# Tuning a minibinder against a bacterial Tox-URI2 domain-containing protein

Target sequence: MKPHGNSHDNMDEHHLYEILDKQENDIFKYGVSGDPLKEDGTSPRAEKQIRFLNKAVGWLRYFGEVLLTGIKGRKTAEDIENQYIEEYRKKHGRKPRGNS

Starting binder sequence: DLWDIAQEMREEFFKLLKINPELAIEVLAEEVKEVAKKEKNPEKRENFLFFVKRKFKKILEYFLEKNKYSEEARKRLIKLFEKLMKEI

Predicted starting complex, target first:
Amino acid sequence: MKPHGNSHDNMDEHHLYEILDKQENDIFKYGVSGDPLKEDGTSPRAEKQIRFLNKAVGWLRYFGEVLLTGIKGRKTAEDIENQYIEEYRKKHGRKPRGNS
Amino acid sequence: DLWDIAQEMREEFFKLLKINPELAIEVLAEEVKEVAKKEKNPEKRENFLFFVKRKFKKILEYFLEKNKYSEEARKRLIKLFEKLMKEI
Repeated sequence: MKPHGNSHDNMDEHHLYEILDKQENDIFKYGVSGDPLKEDGTSPRAEKQIRFLNKAVGWLRYFGEVLLTGIKGRKTAEDIENQYIEEYRKKHGRKPRGNS
Repeated sequence: DLWDIAQEMREEFFKLLKINPELAIEVLAEEVKEVAKKEKNPEKRENFLFFVKRKFKKILEYFLEKNKYSEEARKRLIKLFEKLMKEI
């Protein structure tokens, strides 16, 4: 039985993803996950959120993209996430709406 | 629901990609066309087309890179994808 995607042993590698908002032409959120990417390269963590968001609005407004893979360790992943959020904040004067 | 349909199409697309990328792209294009034709709301139809075109192109690019297709083969297959999706 493979380790669950959330286990420490399986989560040494992380990826950074973004969720985009087609209606506002804007980045809704940056996020990181230690869950393994699916075979097709998609992020289960991002897809779960996008499914929720799209079902809530009733159309395919939100979509995700994996930006970086192979990030070793949760702290490093969170530091990288914060760099992306900070760069967005410097450019737009606010954090992405999904990052508070 | 268009999300669930898109997810089913994604799974079928990737399954066929592992067998025959040209066929996978052709089958996907026909399926996208049929789904779009049934959606009467033009805003939902446009958003569906945008979503699937962008999403499936990323999946195709990832597959071709991971499986070490030559640059020539990758360009040819991406061009086929774009051609067929543009016709929808």

The site on this Tox-URI2 domain-containing protein combined a nonpolar patch around Trp59, Leu60 and Phe63, a helix bearing Glu47 and Arg51, and a largely acidic loop from Lys38 to Thr42. The 88-residue binder met it with helices 1 and 3. All structures and effects described here were predicted by modelling and remain plausible but untested.

Mutations always refer to the binder. Each variant was built on, and compared with, the best design so far, called the working design.

## 1. W3Y/R54F

Predicted binding was improved by W3Y/R54F. Like the tryptophan before it, Tyr3 in helix 1 lay against target Ile50, Arg51 and Leu60, but it also hydrogen-bonded to the side chain and backbone of Glu47. In helix 3, Phe54 gave up a salt bridge to target Glu65 while staying against Phe63. Either the new hydrogen bonds or the aromatic pairing may have helped, and both mutations were carried forward.

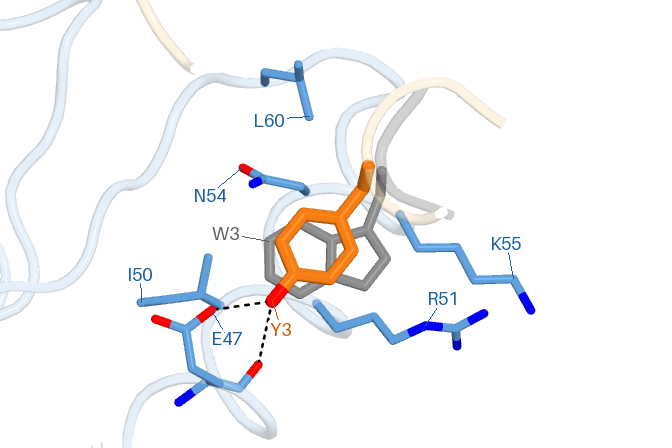
W3Y near target Glu47, Ile50, Arg51 and Leu60, with the old side chain gray, the new one orange and target residues blue. Dashes in these pictures mark polar contacts in a single prediction; only those that persist from model to model count as bonds in the text.

## 2. F14Y/F51L

This pair underperformed badly in silico. Tyr14 in helix 1 kept its place on target Glu39 and Asp40 and added a hydrogen bond to the Glu39 backbone. Leu51 in helix 3 still touched target Leu60 but no longer reached Phe63, so thinner coverage of the nonpolar patch was a possible cause.

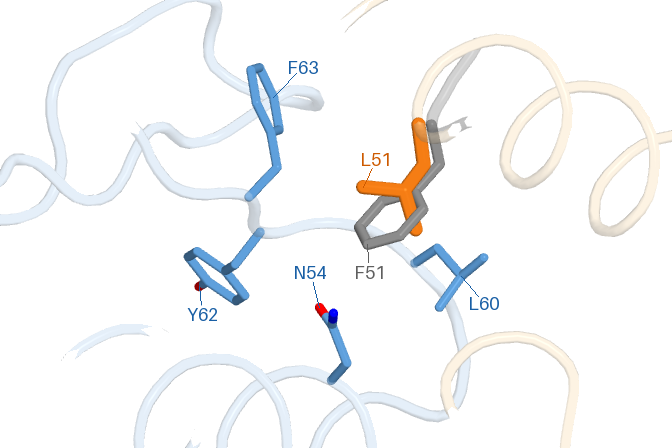
F51L beside target Leu60 and Phe63.

## 3. L2Y/N47P/K58E

The calculation disfavored L2Y/N47P/K58E. Tyr2 made fuller contact with target Leu60, but Pro47, which cannot donate a hydrogen bond, lost asparagine's link to the Leu60 backbone. Glu58 replaced a salt bridge to target Glu65 with two neighboring negative charges. These helix 3 changes may have outweighed the extra packing.

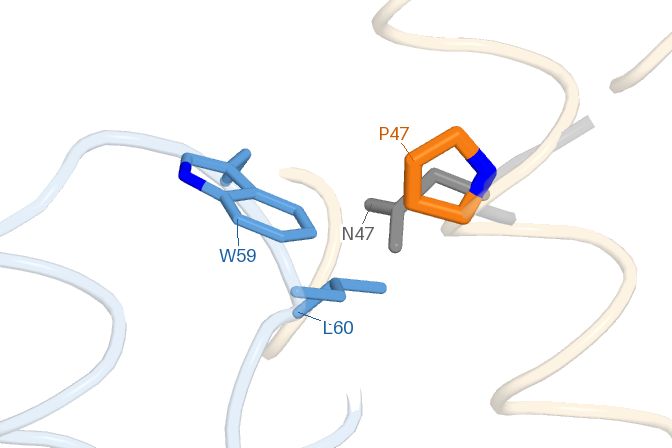
N47P beside target Trp59 and Leu60.

## 4. E8K/F51Y

Predicted binding was sharply reduced by E8K/F51Y. Position 8 had no lasting target contact with either side chain, and Tyr51 covered target Leu60 and Phe63 as phenylalanine had. Elsewhere, binder Tyr3 lost its hydrogen bonds to target Glu47, but the contacts at the mutated positions did not explain the drop.

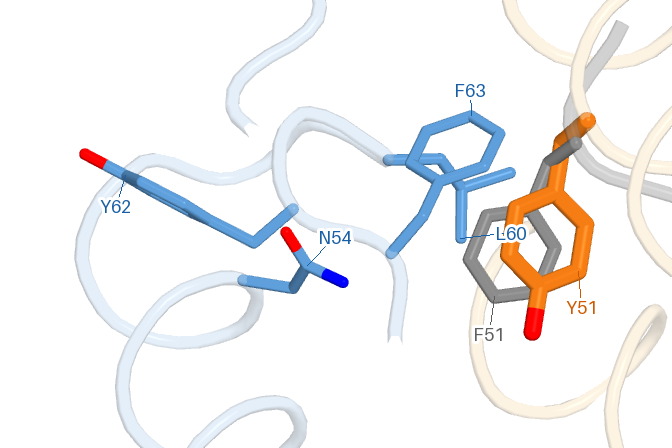
F51Y near target Asn54, Leu60 and Phe63.

## 5. R10K/F14V/F51Y

These three mutations were together predicted to be harmful. Lys10 in helix 1 preserved the salt bridge to target Asp40 but lacked arginine's packing there, and the small Val14 reached only Glu39. Tyr51 kept the same partners, while binder Tyr3 again lost its bonds to target Glu47. Poorer coverage of the acidic loop may have contributed.

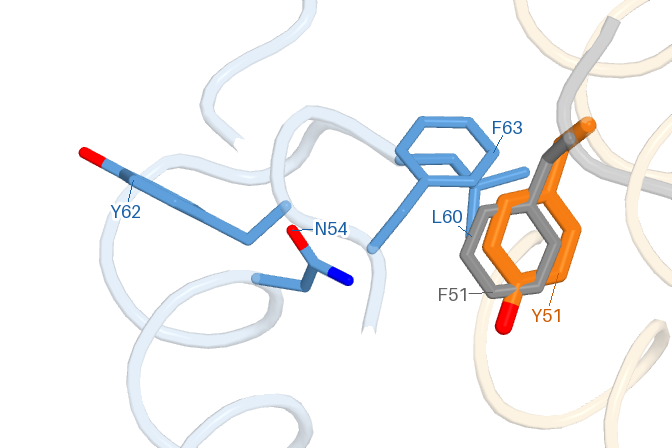
F51Y with target Leu60, Tyr62 and Phe63.

## 6. L2Q/R10K/I59V

L2Q/R10K/I59V outperformed the working design by a wide margin in silico. Gln2 rested on target Leu60, which leucine had only grazed. Lys10 this time kept both packing and a salt bridge with target Asp40 and added a hydrogen bond to Thr42, while the shorter Val59 in helix 3 only brushed those two residues. The smaller side chain may have made room for the lysine, although no mutation could be credited alone. All three were kept.

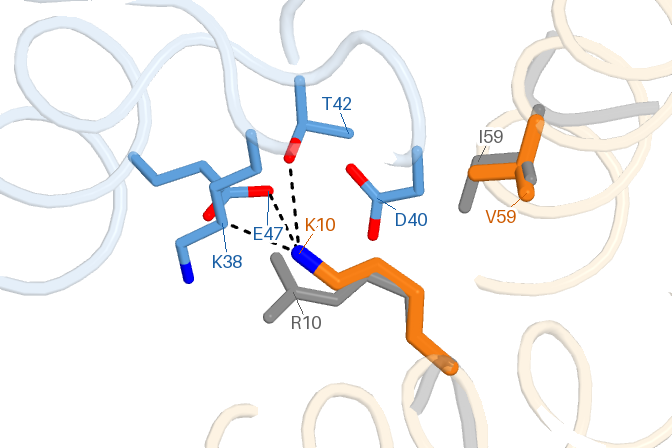
R10K and I59V near target Lys38, Asp40, Thr42 and Glu47.

## 7. Q7N/F51Y/F56L

The calculation favored Q7N/F51Y/F56L. Asn7 withdrew from faint contacts with target Lys38 and Glu47, Tyr51 stayed on Leu60 and Phe63, and position 56 had no stable target contact before or after. The benefit may have been indirect, since binder Glu11 gained a salt bridge to target Lys38 and binder Val59 settled onto Asp40. All three mutations joined the working design. Having also appeared in two unsuccessful variants, F51Y could not be judged apart from its companions.

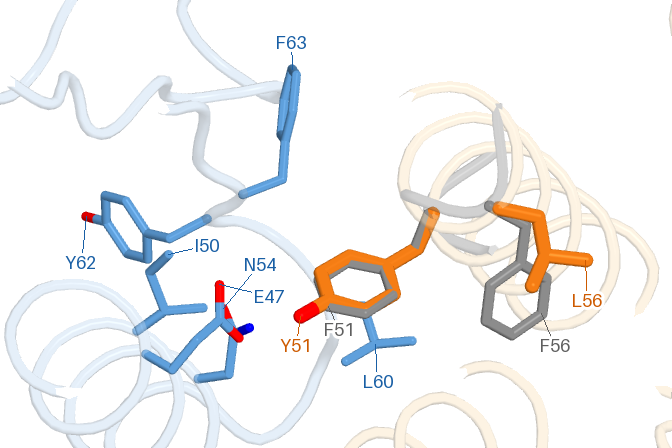
F51Y and F56L with target Glu47, Ile50, Leu60 and Phe63.

## 8. D4E/K18I/K55L

This combination was predicted to impair binding. Glu4 maintained aspartate's salt bridge to target Arg51. Ile18 and Leu55, however, lost the lysines' salt bridges to target Glu39 and Glu47 and found no lasting contacts instead. These acidic residues probably preferred charged partners to nonpolar ones.

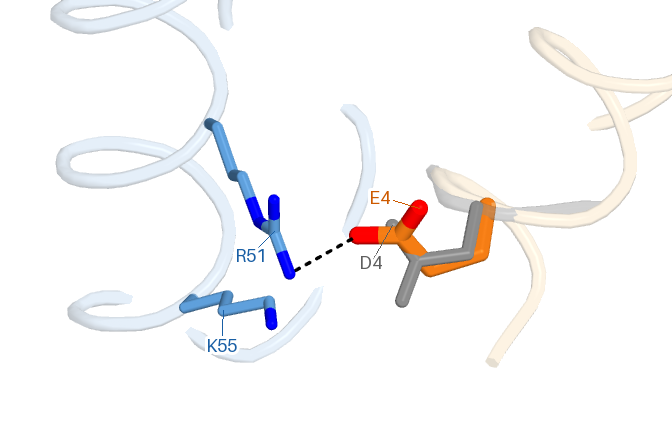
D4E near target Arg51 and Lys55.

## 9. Y3E/F14L/F54L

With Y3E/F14L/F54L, predicted binding fell steeply. Glu3 lost the hydrogen bonds to target Glu47 and brought a like charge close to it. Leu14 retained its loop contacts, whereas Leu54 held target Phe63 but lost Glu65. Repulsion and the removal of three aromatic rings were both plausible causes.

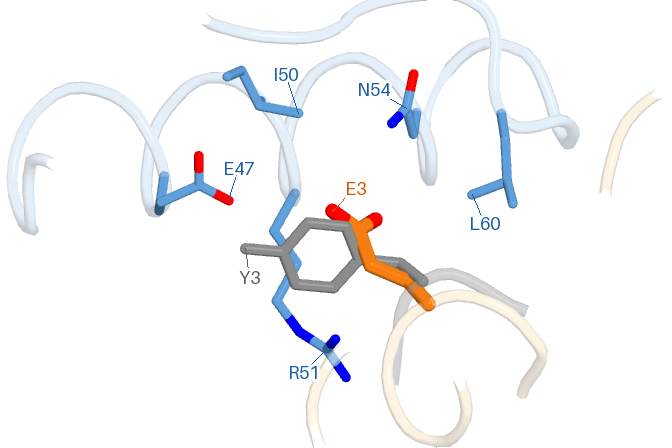
Y3E near target Glu47, Arg51 and Leu60.

## 10. Y3A/F50L/F54W

Predicted binding was essentially unchanged by Y3A/F50L/F54W. Ala3 surrendered the hydrogen bonds to target Glu47 and most of its packing, and Leu50 in helix 3 kept target Phe63 but lost Lys22. The larger Trp54 spread across target Leu20, Phe63, Gly64 and Glu65 and hydrogen-bonded to the Gly64 backbone, perhaps offsetting those losses. The working design was retained.

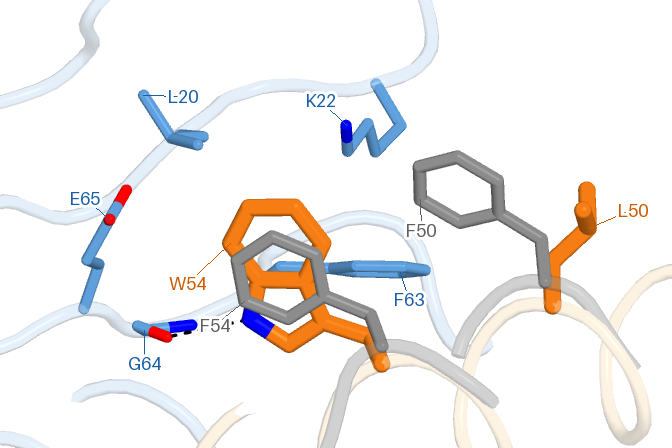
F54W and F50L near target Leu20, Lys22, Phe63, Gly64 and Glu65.

## 11. Q2I/N47Q/F54I

The calculation strongly disfavored Q2I/N47Q/F54I. Previously, Gln2 had touched target Leu60, Asn47 had engaged Lys22 and Trp59, and Phe54 had covered Phe63 and Glu65. The variant could not be placed reliably on the target, so there were no new contacts from which to infer a cause.

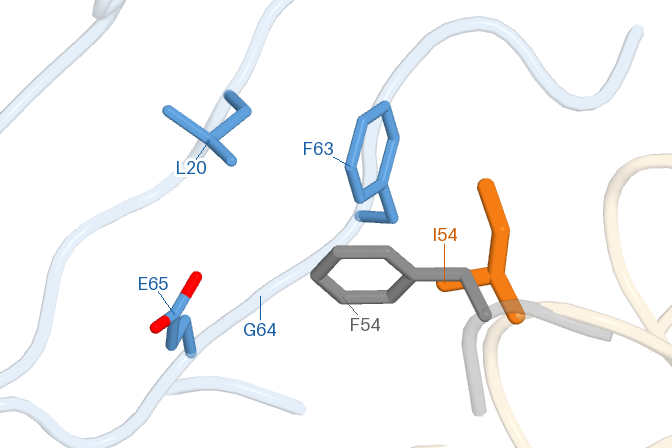
F54I with target Leu20, Phe63, Gly64 and Glu65.

## 12. Y3D/K10T/F50M

This variant underperformed the working design in silico. Asp3 touched only target Arg51, losing Glu47 and Leu60. Thr10 exchanged the salt bridge to target Asp40 for a hydrogen bond, and Met50 lost Lys22 and merely skimmed Phe63. Contacts thinned in three places, apparently with too little gained in return.

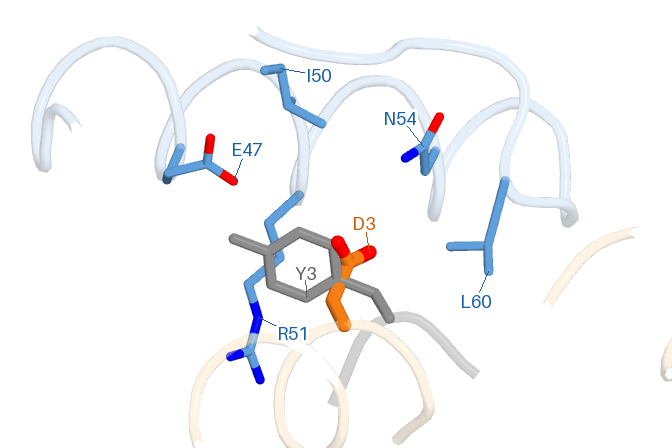
Y3D near target Glu47, Arg51 and Leu60.

## 13. Q2N/F14R

Q2N/F14R was predicted to be very harmful. The shorter Asn2 scarcely reached target Leu60. Arg14 remained on target Glu39 and Asp40 and added a salt bridge to Glu39, but binder Glu11 lost its bridge to target Lys38 and came close to the like-charged Asp40. Adding a complementary charge was thus no guarantee of a predicted gain.

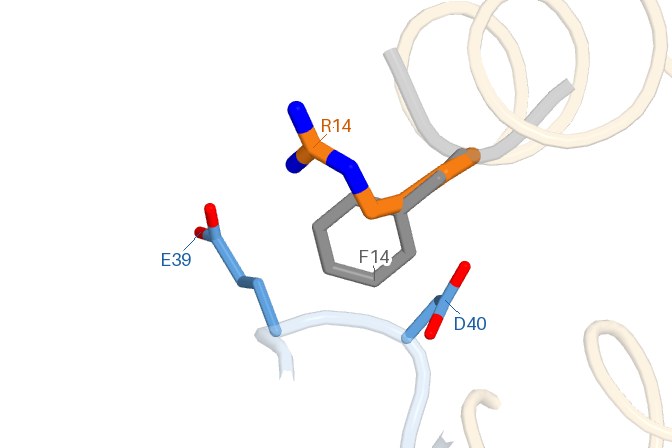
F14R beside target Glu39 and Asp40.

## 14. F14H/F54W/Y62A

Predicted binding was greatly reduced by F14H/F54W/Y62A. His14 kept the same loop partners, and Trp54 again reached target Leu20 and the Gly64 backbone. Ala62 in helix 3 lost nearly all of tyrosine's contact with target Asp40 and Gly41. Since Trp54 had been tolerated in variant 10, the changes facing the loop were the likelier cause.

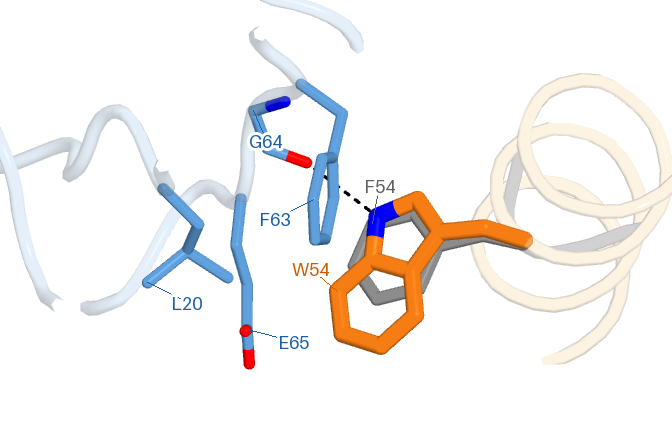
F54W with target Leu20, Phe63, Gly64 and Glu65.

## 15. Q2I/V59H/Y62N

These mutations were predicted to impair binding severely. The binder shifted on the target, with Ile2 meeting Trp59 instead of Leu60. His59 touched target Thr42 as well as Asp40, and Asn62 added a hydrogen bond to the Asp40 backbone. However, binder Tyr3 lost its bond to the target Glu47 side chain, and binder Asp4 its bridge to Arg51. The new local contacts may have come at the expense of the overall fit.

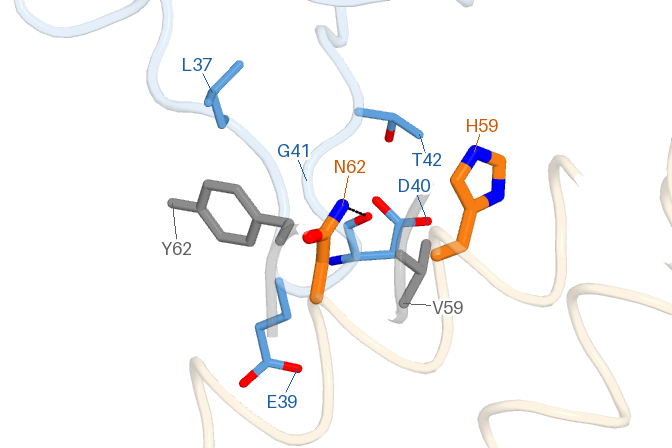
Y62N and V59H near target Glu39, Asp40, Gly41 and Thr42.

## 16. F50L/Y51D/K58H

In silico, F50L/Y51D/K58H fell far short of the working design. Leu50 and Asp51 both lost target Phe63, and Asp51 put a charge against the nonpolar Leu60. His58 still touched target Glu65 but formed no salt bridge. Removing two rings from the nonpolar patch probably accounted for part of the loss.

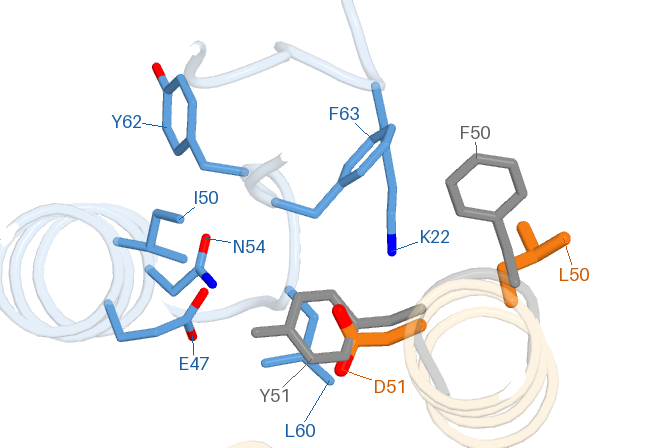
Y51D and F50L near target Lys22, Leu60 and Phe63.

## The final design and what the target wants

Variant 7 was the best overall, with a confidently modelled interface and predicted binding much improved over the start. It carried L2Q, W3Y, Q7N, R10K, F51Y, R54F, F56L and I59V.

Final binder sequence: DQYDIANEMKEEFFKLLKINPELAIEVLAEEVKEVAKKEKNPEKRENFLFYVKFKLKKVLEYFLEKNKYSEEARKRLIKLFEKLMKEI

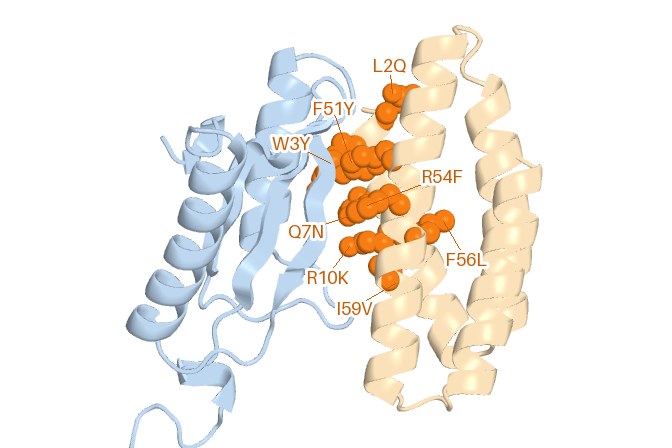
The final complex, with the target pale blue, the binder pale orange and side chains that differ from the start as orange spheres.

Because mutations were always combined, preferences at single positions remained inferences. The predictions favored aromatic side chains at binder positions 50, 51 and 54, covering target Phe63 and its surroundings, including Leu60. Position 51 accepted phenylalanine or tyrosine, and tryptophan appeared tolerable at 54. Along the target's acidic loop, they favored binder Phe14 and Tyr62, with a compact valine at 59. Every variant that replaced either ring fared worse, even when it added a hydrogen bond or salt bridge.

Around these rings, the predictions favored binder lysines at 10, 18, 55 and 58, facing target Asp40, Glu39, Glu47 and Glu65, respectively, and acidic residues at 4 and 11, facing Arg51 and Lys38. Binder Gln2 and Asn47 suited the edge of the nonpolar patch. Tyr3 offered both packing and hydrogen bonds to target Glu47, although one variant managed without it.

The changes to avoid, by these predictions, were acidic residues at binder positions 3, 51 and 58, leucine or isoleucine at 51 or 54, and removal of the charges paired with the target's acidic side chains.